# Shaping a minibinder against bacterial Lipoprotein E

Target, Lipoprotein E: MRLKTLASLLLAGTLSASMLVYAKEPVNLAFIKKDLKHYHDSGEYDHDISSMMQQAMRYLEMRIDQGKFHGKKPAIVLDIDETSLSNYPDMVRLDFGGTLEEIRQDEDKGEDEAIAPTLKLYRYAKANQIAVFFITGRQEEEREVTEKNLKKAGYVNHDGLILRAGEYKKAPASVYKIAMRKQLADQGYDILLNIGDQKSDLRGGYADKTYKLPNPYYHIP

Starting minibinder: MKLSDVKFSKSEIKNMLKEGKEDGYDNEELREIVRFFLKMLHINGDYSEDDLEFLEELLKELE

Here is the predicted structure of the unmutated complex.
């Protein structure tokens, strides 16, 4: 039998056997969790944070150099979780899942570390007499532990810590955040920068510039 | 902090809905915003019929 004839018979046999069919399903949760760990552990998360915060720093430097605040008191607004303080060790411990009670218990430890580029921006703002406000989705009951954690992390002498209180405990996150920035504006502040990790931290105005930090670990609508 | 003193114009509320839609909110998430304002309006007790009709029309548009 000639070599060409044998090759032709083998090709015909193999062509009839090769069809893959699979369901159109979402990405498996286990692979997403591996990707989340890799994003952090590879240094890519820290790089993306630093890159965004370098842009925020350049903008803040420019505004301070210009010195024009529309006759108002200059300020910046920072979110806390995944903006100023990292919950990553706790998120890994909870396998990127957790009940609201488990998440609260971790926050109540008051042991979260600073996000270093945010702390650098914070210190620059304070050194230049720019007010710094924290507006957080944490609740008023967490004030004492949150203040201790901020101080331990290096956020000393901030100009205000705003937590969810009263009817805003149940508000949509964006409504709460907008209301608090509006209240600062009504008090005569020019909010130069508003920095957060969620779109709900940033939309709705009352800041001259916004920067969103990466957070693939959870979503607050 | 007490938040009952913060007031929003009708245009600000419309902008919140517009921006929420651009961010990928579905109609139920947008309705939650409107329901919060309805709740605040009733808690404060100082509202016009126009304010109530405005919010109720927004809920209808989001059905």
């Amino acid at each position: 039998m000639r070599l060409k004839t044998l090759a032709s018979l083998l090709l015909a046999g193999t062509l009839s056997a090769s069809m893959l069919v699979y369901a159109k399903e979402p990405v498996n949760l286990a692979f997403i969790k591996k990707d989340l760990k890799h994003y952090h552990d590879s240094g890519e998360y820290d790089h993306d944070i630093s890159s965004m915060m370098q842009q925020a720093m350049r903008y803040l430097e420019m505004r301070i150099d210009q010195g024009k605040f529309h006759g108002k008191k200059p300020a910046i607004v920072l979110d806390i979780d995944e903006t100023s303080l990292s919950n990553y060790p706790d998120m890994v411990r909870l396998d990127f899942g957790g009940t609201l009670e488990e998440i609260r218990q971790d926050e109540d430890k008051g042991e979260d570390e600073a996000i270093a580029p945010t702390l650098k921006l914070y210190r620059y703002a304070k050194a230049n007499q720019i007010a710094v406000f924290f507006i957080t989705g944490r609740q008023e009951e967490e004030r004492e532990v949150t203040e201790k954690n901020l101080k331990k992390a290096g956020y000393v002498n901030h100009d205000g810590l705003i937590l969810r209180a009263g009817e805003y405990k149940k508000a949509p996150a964006s409504v709460y955040k907008i209301a608090m920035r509006k209240q600062l504006a009504d008090q005569g502040y020019d909010i130069l920068l508003n920095i957060g990790d969620q779109k709900s931290d940033l939309r709705g105005g009352y800041a001259d510039k916004t920067y969103k930090l990466p957070n693939p670990y959870y979503h607050i609508p | 902090m007490k938040l009952s003193d913060v007031k929003f114009s009708k245009s600000e509320i419309k902008n919140m809905l517009k921006e929420g839609k651009e961010d990928g909110y579905d109609n139920e998430e947008l309705r939650e915003i409107v329901r919060f304002f309805l709740k605040m309006l009733h808690i404060n007790g100082d509202y016009s019929e126009d304010d109530l009709e405005f919010l109720e029309e927004l809920l209808k548009e989001l059905e």

The site is a largely helical stretch of the target from E167 to Q183, with nonpolar V175, I178 and A179 in its middle, plus a neighboring patch that includes K199, R203, Y206 and P221. The 63-residue binder meets it with two short strands, two helices and the loop between those helices.

All structures and binding effects here are computed rather than measured, and may be mistaken. Each mutant is compared with the reference, the best design up to that point, and every substitution is in the binder.

## The strands and the first helix

Problem 1. Should the L3H, E12A, E19S mutant be expected to bind worse than the reference?

Solution. Yes, it is predicted to bind worse, and is set aside. Binder H3 keeps the leucine's contacts with target Y168 and M180, reaches A165 and hydrogen-bonds to the L163 backbone. However, A12 gives up a salt bridge to target K182 and a hydrogen bond to Y206. S19 only grazes target R203 and G204, where the glutamate rests against the first and hydrogen-bonds to the backbone of the second. The lost polar contacts may outweigh the new one, but this mutant cannot single out a cause.

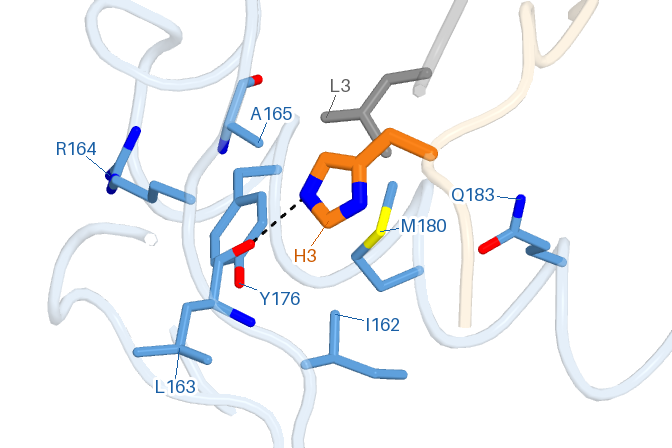
L3H, with the old side chain gray, the new one orange, and target residues including L163, A165 and M180 blue. Dashes in these pictures mark polar contacts in a single prediction; the text counts only contacts that most of the models share.

Problem 2. If I introduce E12I, does predicted binding go down?

Solution. Yes, predicted binding drops sharply, so the reference stays. Binder I12 just brushes target Y206, with neither the hydrogen bond nor the K182 salt bridge. A carboxylate can serve both partners and a hydrocarbon cannot, which probably explains the loss.

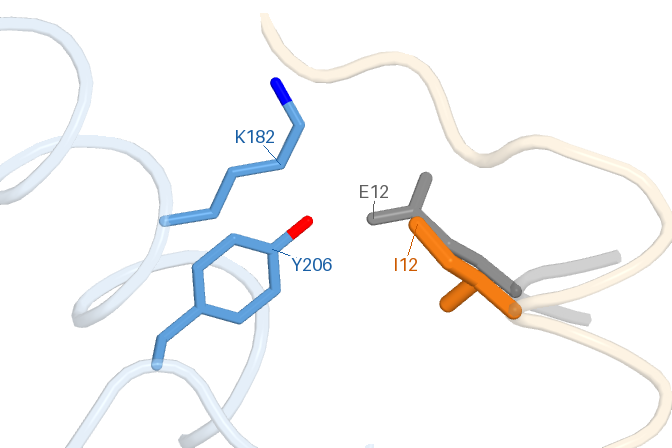
E12I beside target K182 and Y206.

Problem 3. Is the F8V mutant predicted to be a poorer binder than the reference?

Solution. Yes, a far poorer one in the prediction, so F8 stays. This ring on the binder's second strand lies against target I178 and A179. Valine loses both and merely skims target K182, while binder V6 also leaves target Q183. Being hydrophobic seems insufficient here without the size to reach the target helix.

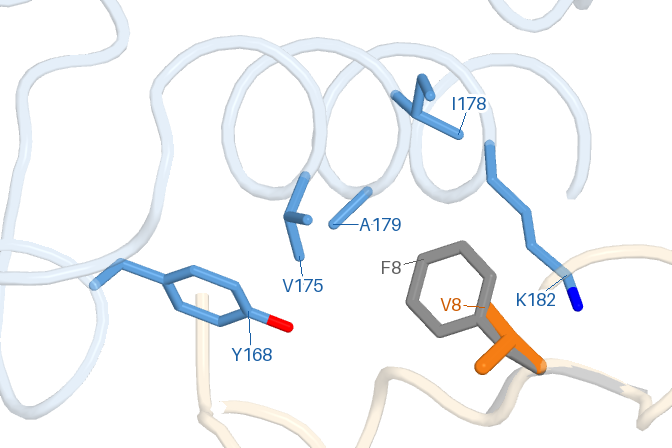
F8V with target V175, I178, A179 and K182.

## Around target R203

Problem 4. Would ordering D23N, Y25E and K39E together give me a better predicted binder?

Solution. No, an equivalent one is predicted, and the reference stands. Binder N23 stays against target K199 but loses the salt bridge to R203. In the binder's loop, E25 forms its own bridge to that arginine, while giving up the tyrosine's contacts with target P221. On the second helix, E39 loses the lysine's bridge to target E167. The tie could reflect either small effects or opposing ones.

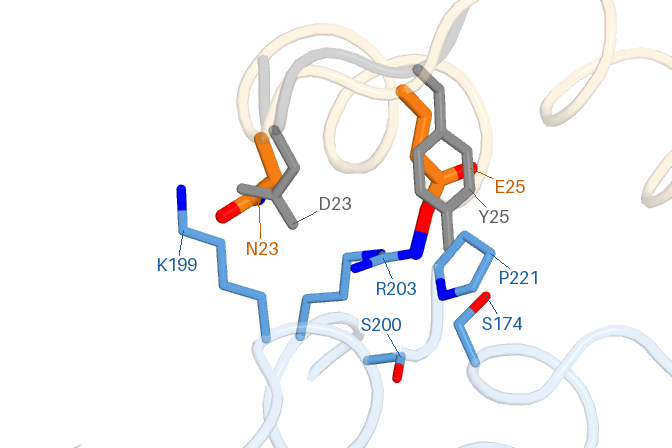
Y25E and D23N near target K199, R203 and P221.

Problem 5. What is the likely effect of E19S alone?

Solution. Likely no real change in computed binding, and E19 is retained. The short serine hardly reaches target R203 and loses the hydrogen bond to the G204 backbone, so those contacts appear dispensable. This points to the other substitutions in Problem 1, most plausibly E12A.

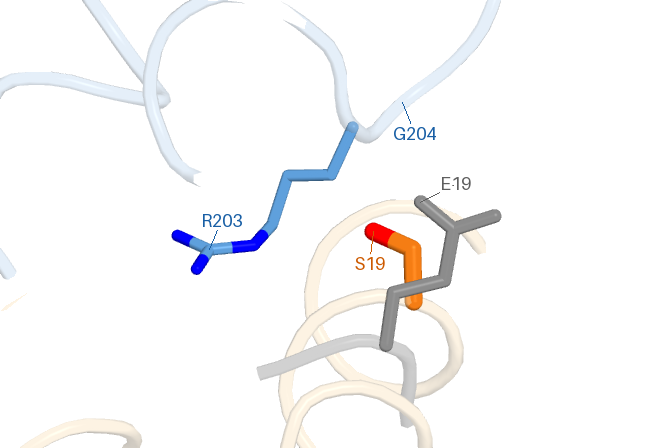
E19S beside target R203 and G204.

## The first strand

Problem 6. Can the L3V mutant out-bind the reference in the prediction?

Solution. Yes, it is predicted to, and it becomes the reference. Binder L3 touches target Y168 and M180. V3 lets go of M180, stays against Y168 and adds a backbone hydrogen bond to it. Valine suits a strand and may position the main chain for that bond. Target V175 also trades contact with binder I33 for contact with F8, so a small resettling may contribute.

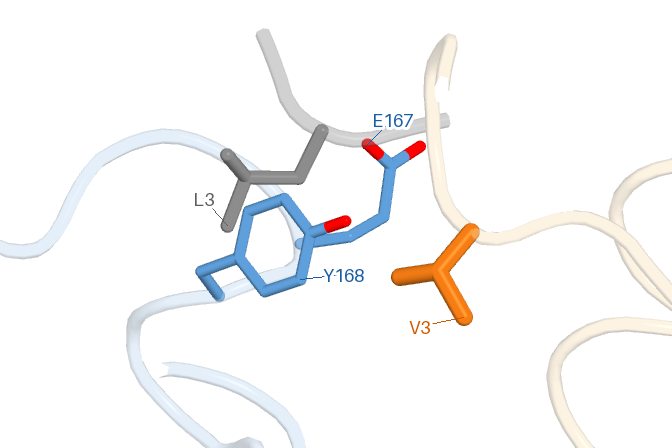
L3V near target E167 and Y168, with the old binder laid onto the new pose.

## The helices and their connecting loop

Problem 7. In deciding what to keep, should we expect the D23Y mutant to bind worse than the reference?

Solution. Yes, it is predicted to bind far worse, and is discarded. Binder Y23 lies against target K199 and R203 but cannot form the aspartate's salt bridge. Binder V6 and F8 lose target Q183 and V175 respectively, while I33 regains V175. Since the mutant in Problem 4 also loses this bridge and still ties, the ring's bulk may be the greater trouble, shifting how the binder sits.

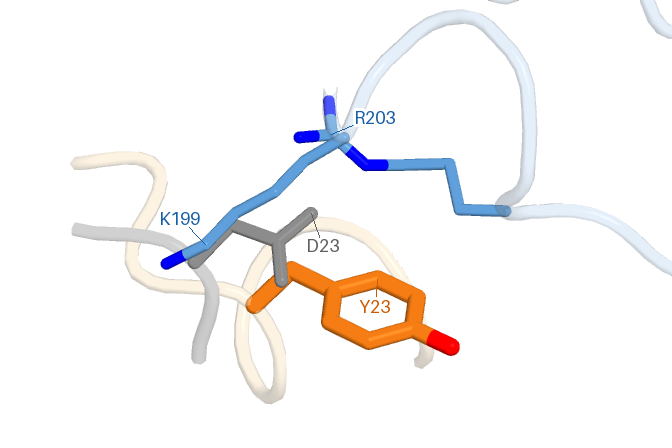
D23Y beside target K199 and R203.

Problem 8. If I introduce S11K, does computed binding fall?

Solution. No, it is predicted to hold steady, and S11 stays. Neither serine nor lysine at this position on the binder's first helix makes lasting contact with the target, so the added charge apparently finds no partner.

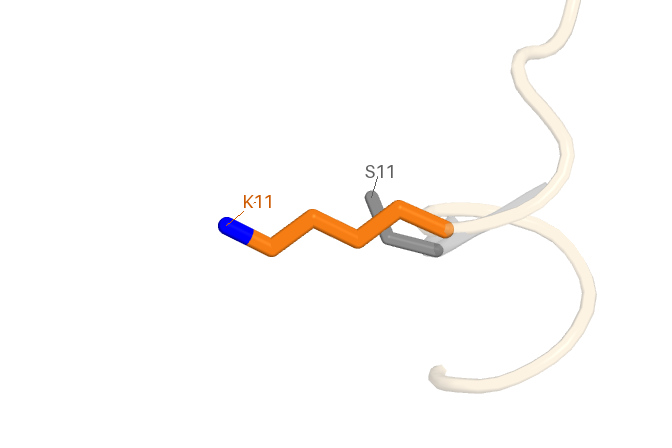
S11K, with no target residue close enough to draw.

Problem 9. Is the D26T mutant expected to be a poorer binder?

Solution. No, it is modelled as equivalent, and is not carried forward. This binder loop position stays clear of the target with either side chain, which may be why removing its charge matters little.

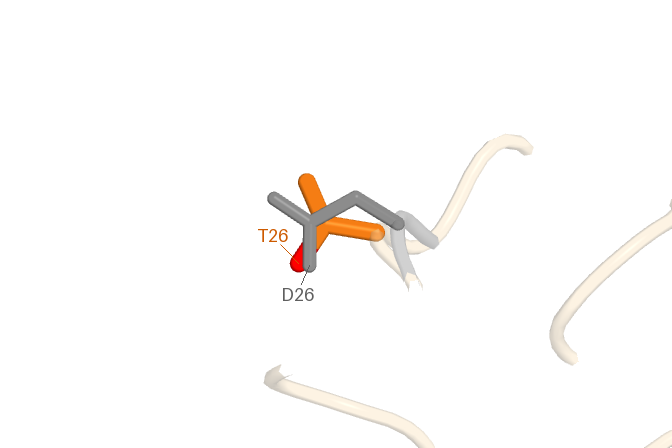
D26T, with no target residue near enough to show.

Problem 10. Would ordering E19K be expected to give me a better binder than I have now?

Solution. No, a much worse one is predicted, so E19 remains. Binder K19 touches target G204 but loses the hydrogen bond there and the contact with R203. Binder F8 comes away from target V175 and I178, and V6 from Q183, although binder D23 and I33 gain contacts. Because serine is tolerated, the likelier cause is placing a long, positive side chain beside the positive target R203.

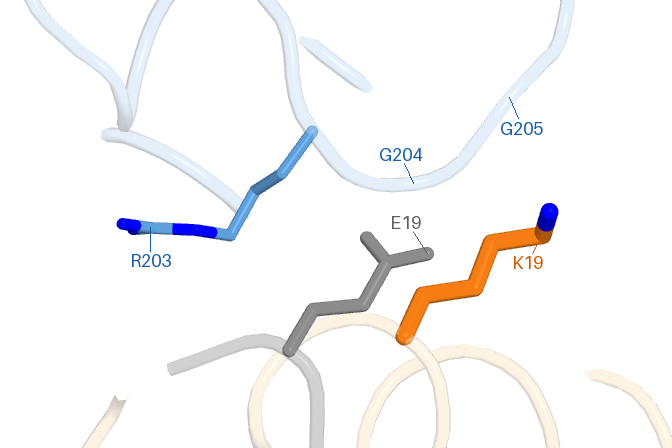
E19K with target R203, G204 and G205.

Problem 11. What is F36K likely to do?

Solution. It brings a large predicted loss in binding, and is dropped. On the binder's second helix, F36 covers target A171, P172 and V175, whereas lysine retains only P172. A flexible, charged chain is probably poor cover for this nonpolar patch. New contacts from binder M16 to target V175 and from binder M40 to target A171 do not compensate.

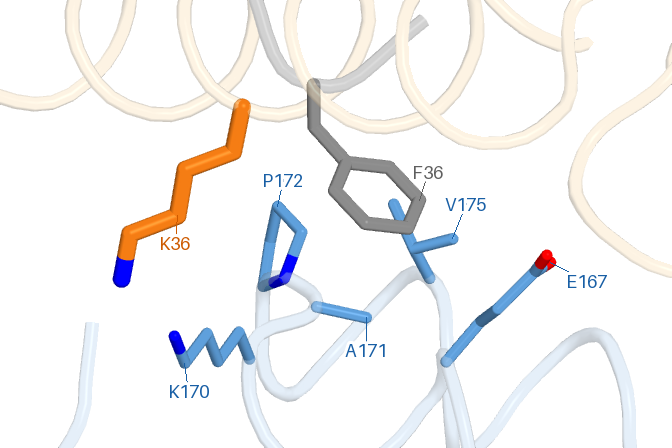
F36K facing target A171, P172 and V175.

Problem 12. Can Y25E alone out-bind the reference, as modelled?

Solution. Yes, it is predicted to, and joins L3V in the reference. Binder Y25 hydrogen-bonds to target R203 and rests against H219 and P221. E25 makes a salt bridge to R203 and a hydrogen bond to H219 while still touching P221, so an acid seems the better match for this basic patch. Its companions in Problem 4 may mask the benefit, though that mutant also lacks L3V.

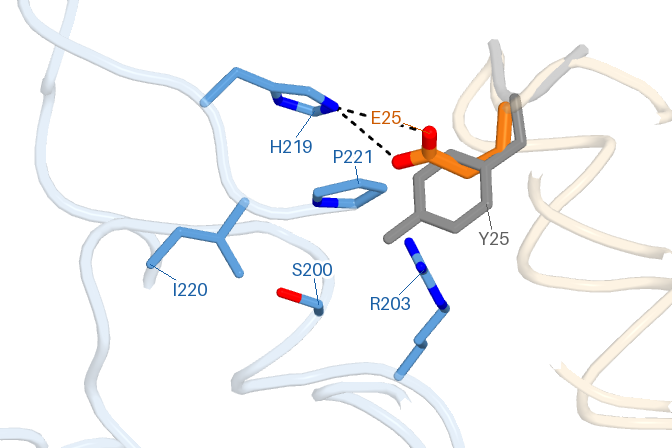
Y25E among target R203, H219 and P221.

Problem 13. Should we expect the E12F, G20Y, E29F mutant to bind worse than the reference?

Solution. Yes, far worse by prediction, and none is kept. Binder F12 meets target I178 and G204 in place of the polar bonds to K182 and Y206. Binder Y20 reaches target S174, R203 and P221, hydrogen-bonding to S174, while F29 touches target P221 just as glutamate does. Among other shifts, binder K7 loses its backbone hydrogen bond to target K182. Removing E12 is a strong suspect given Problem 2, but crowding by the new rings could also contribute.

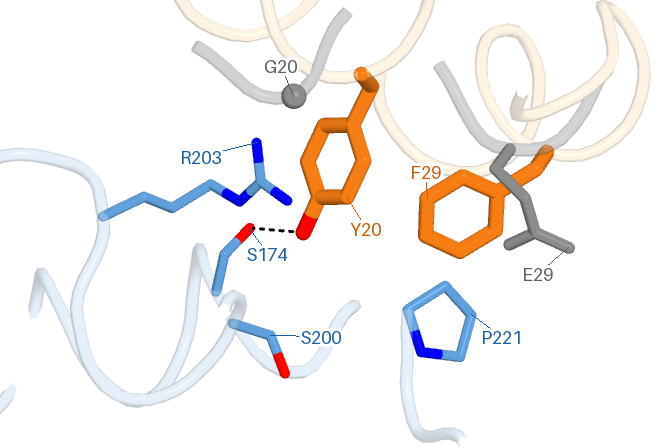
G20Y and E29F near target S174, R203 and P221.

## The flanks at target E167 and R203

Problem 14. If I introduce S4E, K7Y and G20A, does predicted binding go down?

Solution. No, predicted binding goes up, and all three enter the reference. Binder S4 only grazes target Y168, whereas E4 lies along E167 and Y168 and hydrogen-bonds to the E167 backbone. Y7 preserves the backbone bond to target K182, which needs no particular side chain. A20 adds a methyl group against target R203, and binder M16 gains target V175. Closer fit at positions 4 and 20 is a plausible explanation, but no substitution can be credited individually.

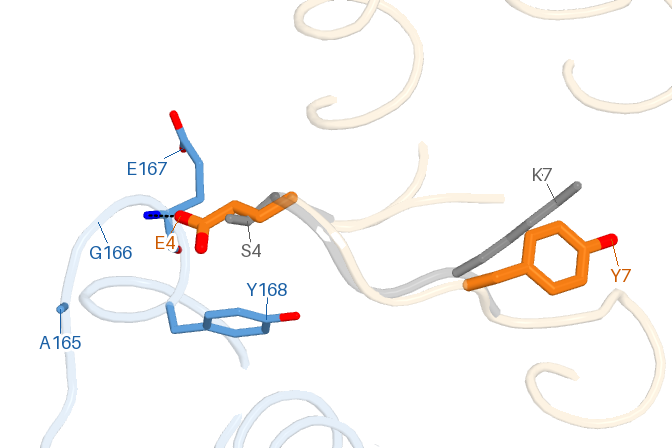
S4E and K7Y, with target A165, G166, E167 and Y168.

Problem 15. Is the D23N mutant a poorer predicted binder than the reference?

Solution. No, it is predicted to be equivalent, and D23 stays. Binder N23 still leans on target K199 and replaces the R203 salt bridge with a hydrogen bond. Binder E25 loses its bridge to that arginine too, and the contacts do not explain why this costs so little. Alongside D23Y, the result suggests that compact size and polarity matter more than charge at position 23.

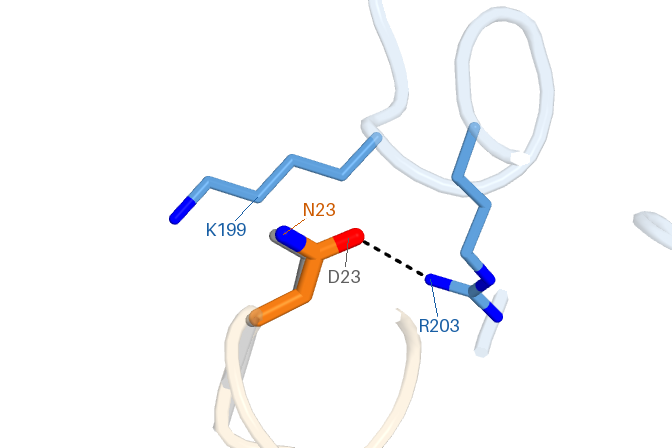
D23N beside target K199 and R203.

## The whole interface

The best design carries L3V, S4E, K7Y, G20A and Y25E. It is predicted to bind far better than the start, with a confidently modelled interface.

Final sequence: MKVEDVYFSKSEIKNMLKEAKEDGEDNEELREIVRFFLKMLHINGDYSEDDLEFLEELLKELE

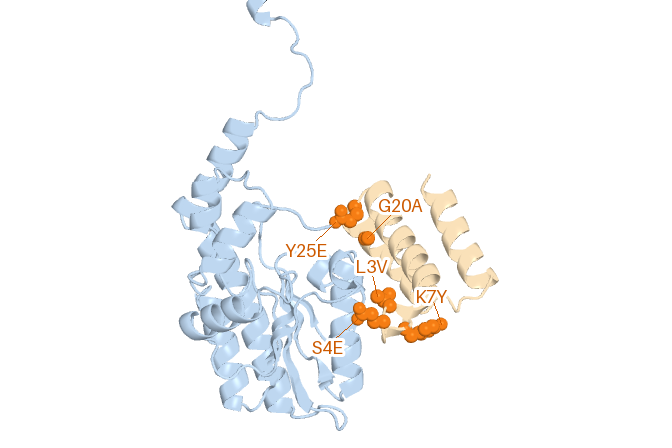
The final complex, with the target pale blue, the binder pale orange and side chains that differ from the start as orange spheres.

The predictions favor a nonpolar center with polar edges. Large hydrophobic side chains, as in binder F8 and F36, should cover target A171, P172, V175, I178 and A179. Glutamate is favored at binder position 12, for target K182 and Y206, and at position 25, for target R203 and H219. Position 3 prefers valine to leucine, with its backbone bonded to target Y168, and position 23 suits a compact polar residue. Binder E4, Y7 and A20 are favored as a group, while the substitutions tried at 11 and 26 make little difference.

The predictions argue against shrinking binder F8, putting lysine at 19 or 36, replacing E12 with a nonpolar residue, or placing a bulky ring at 23.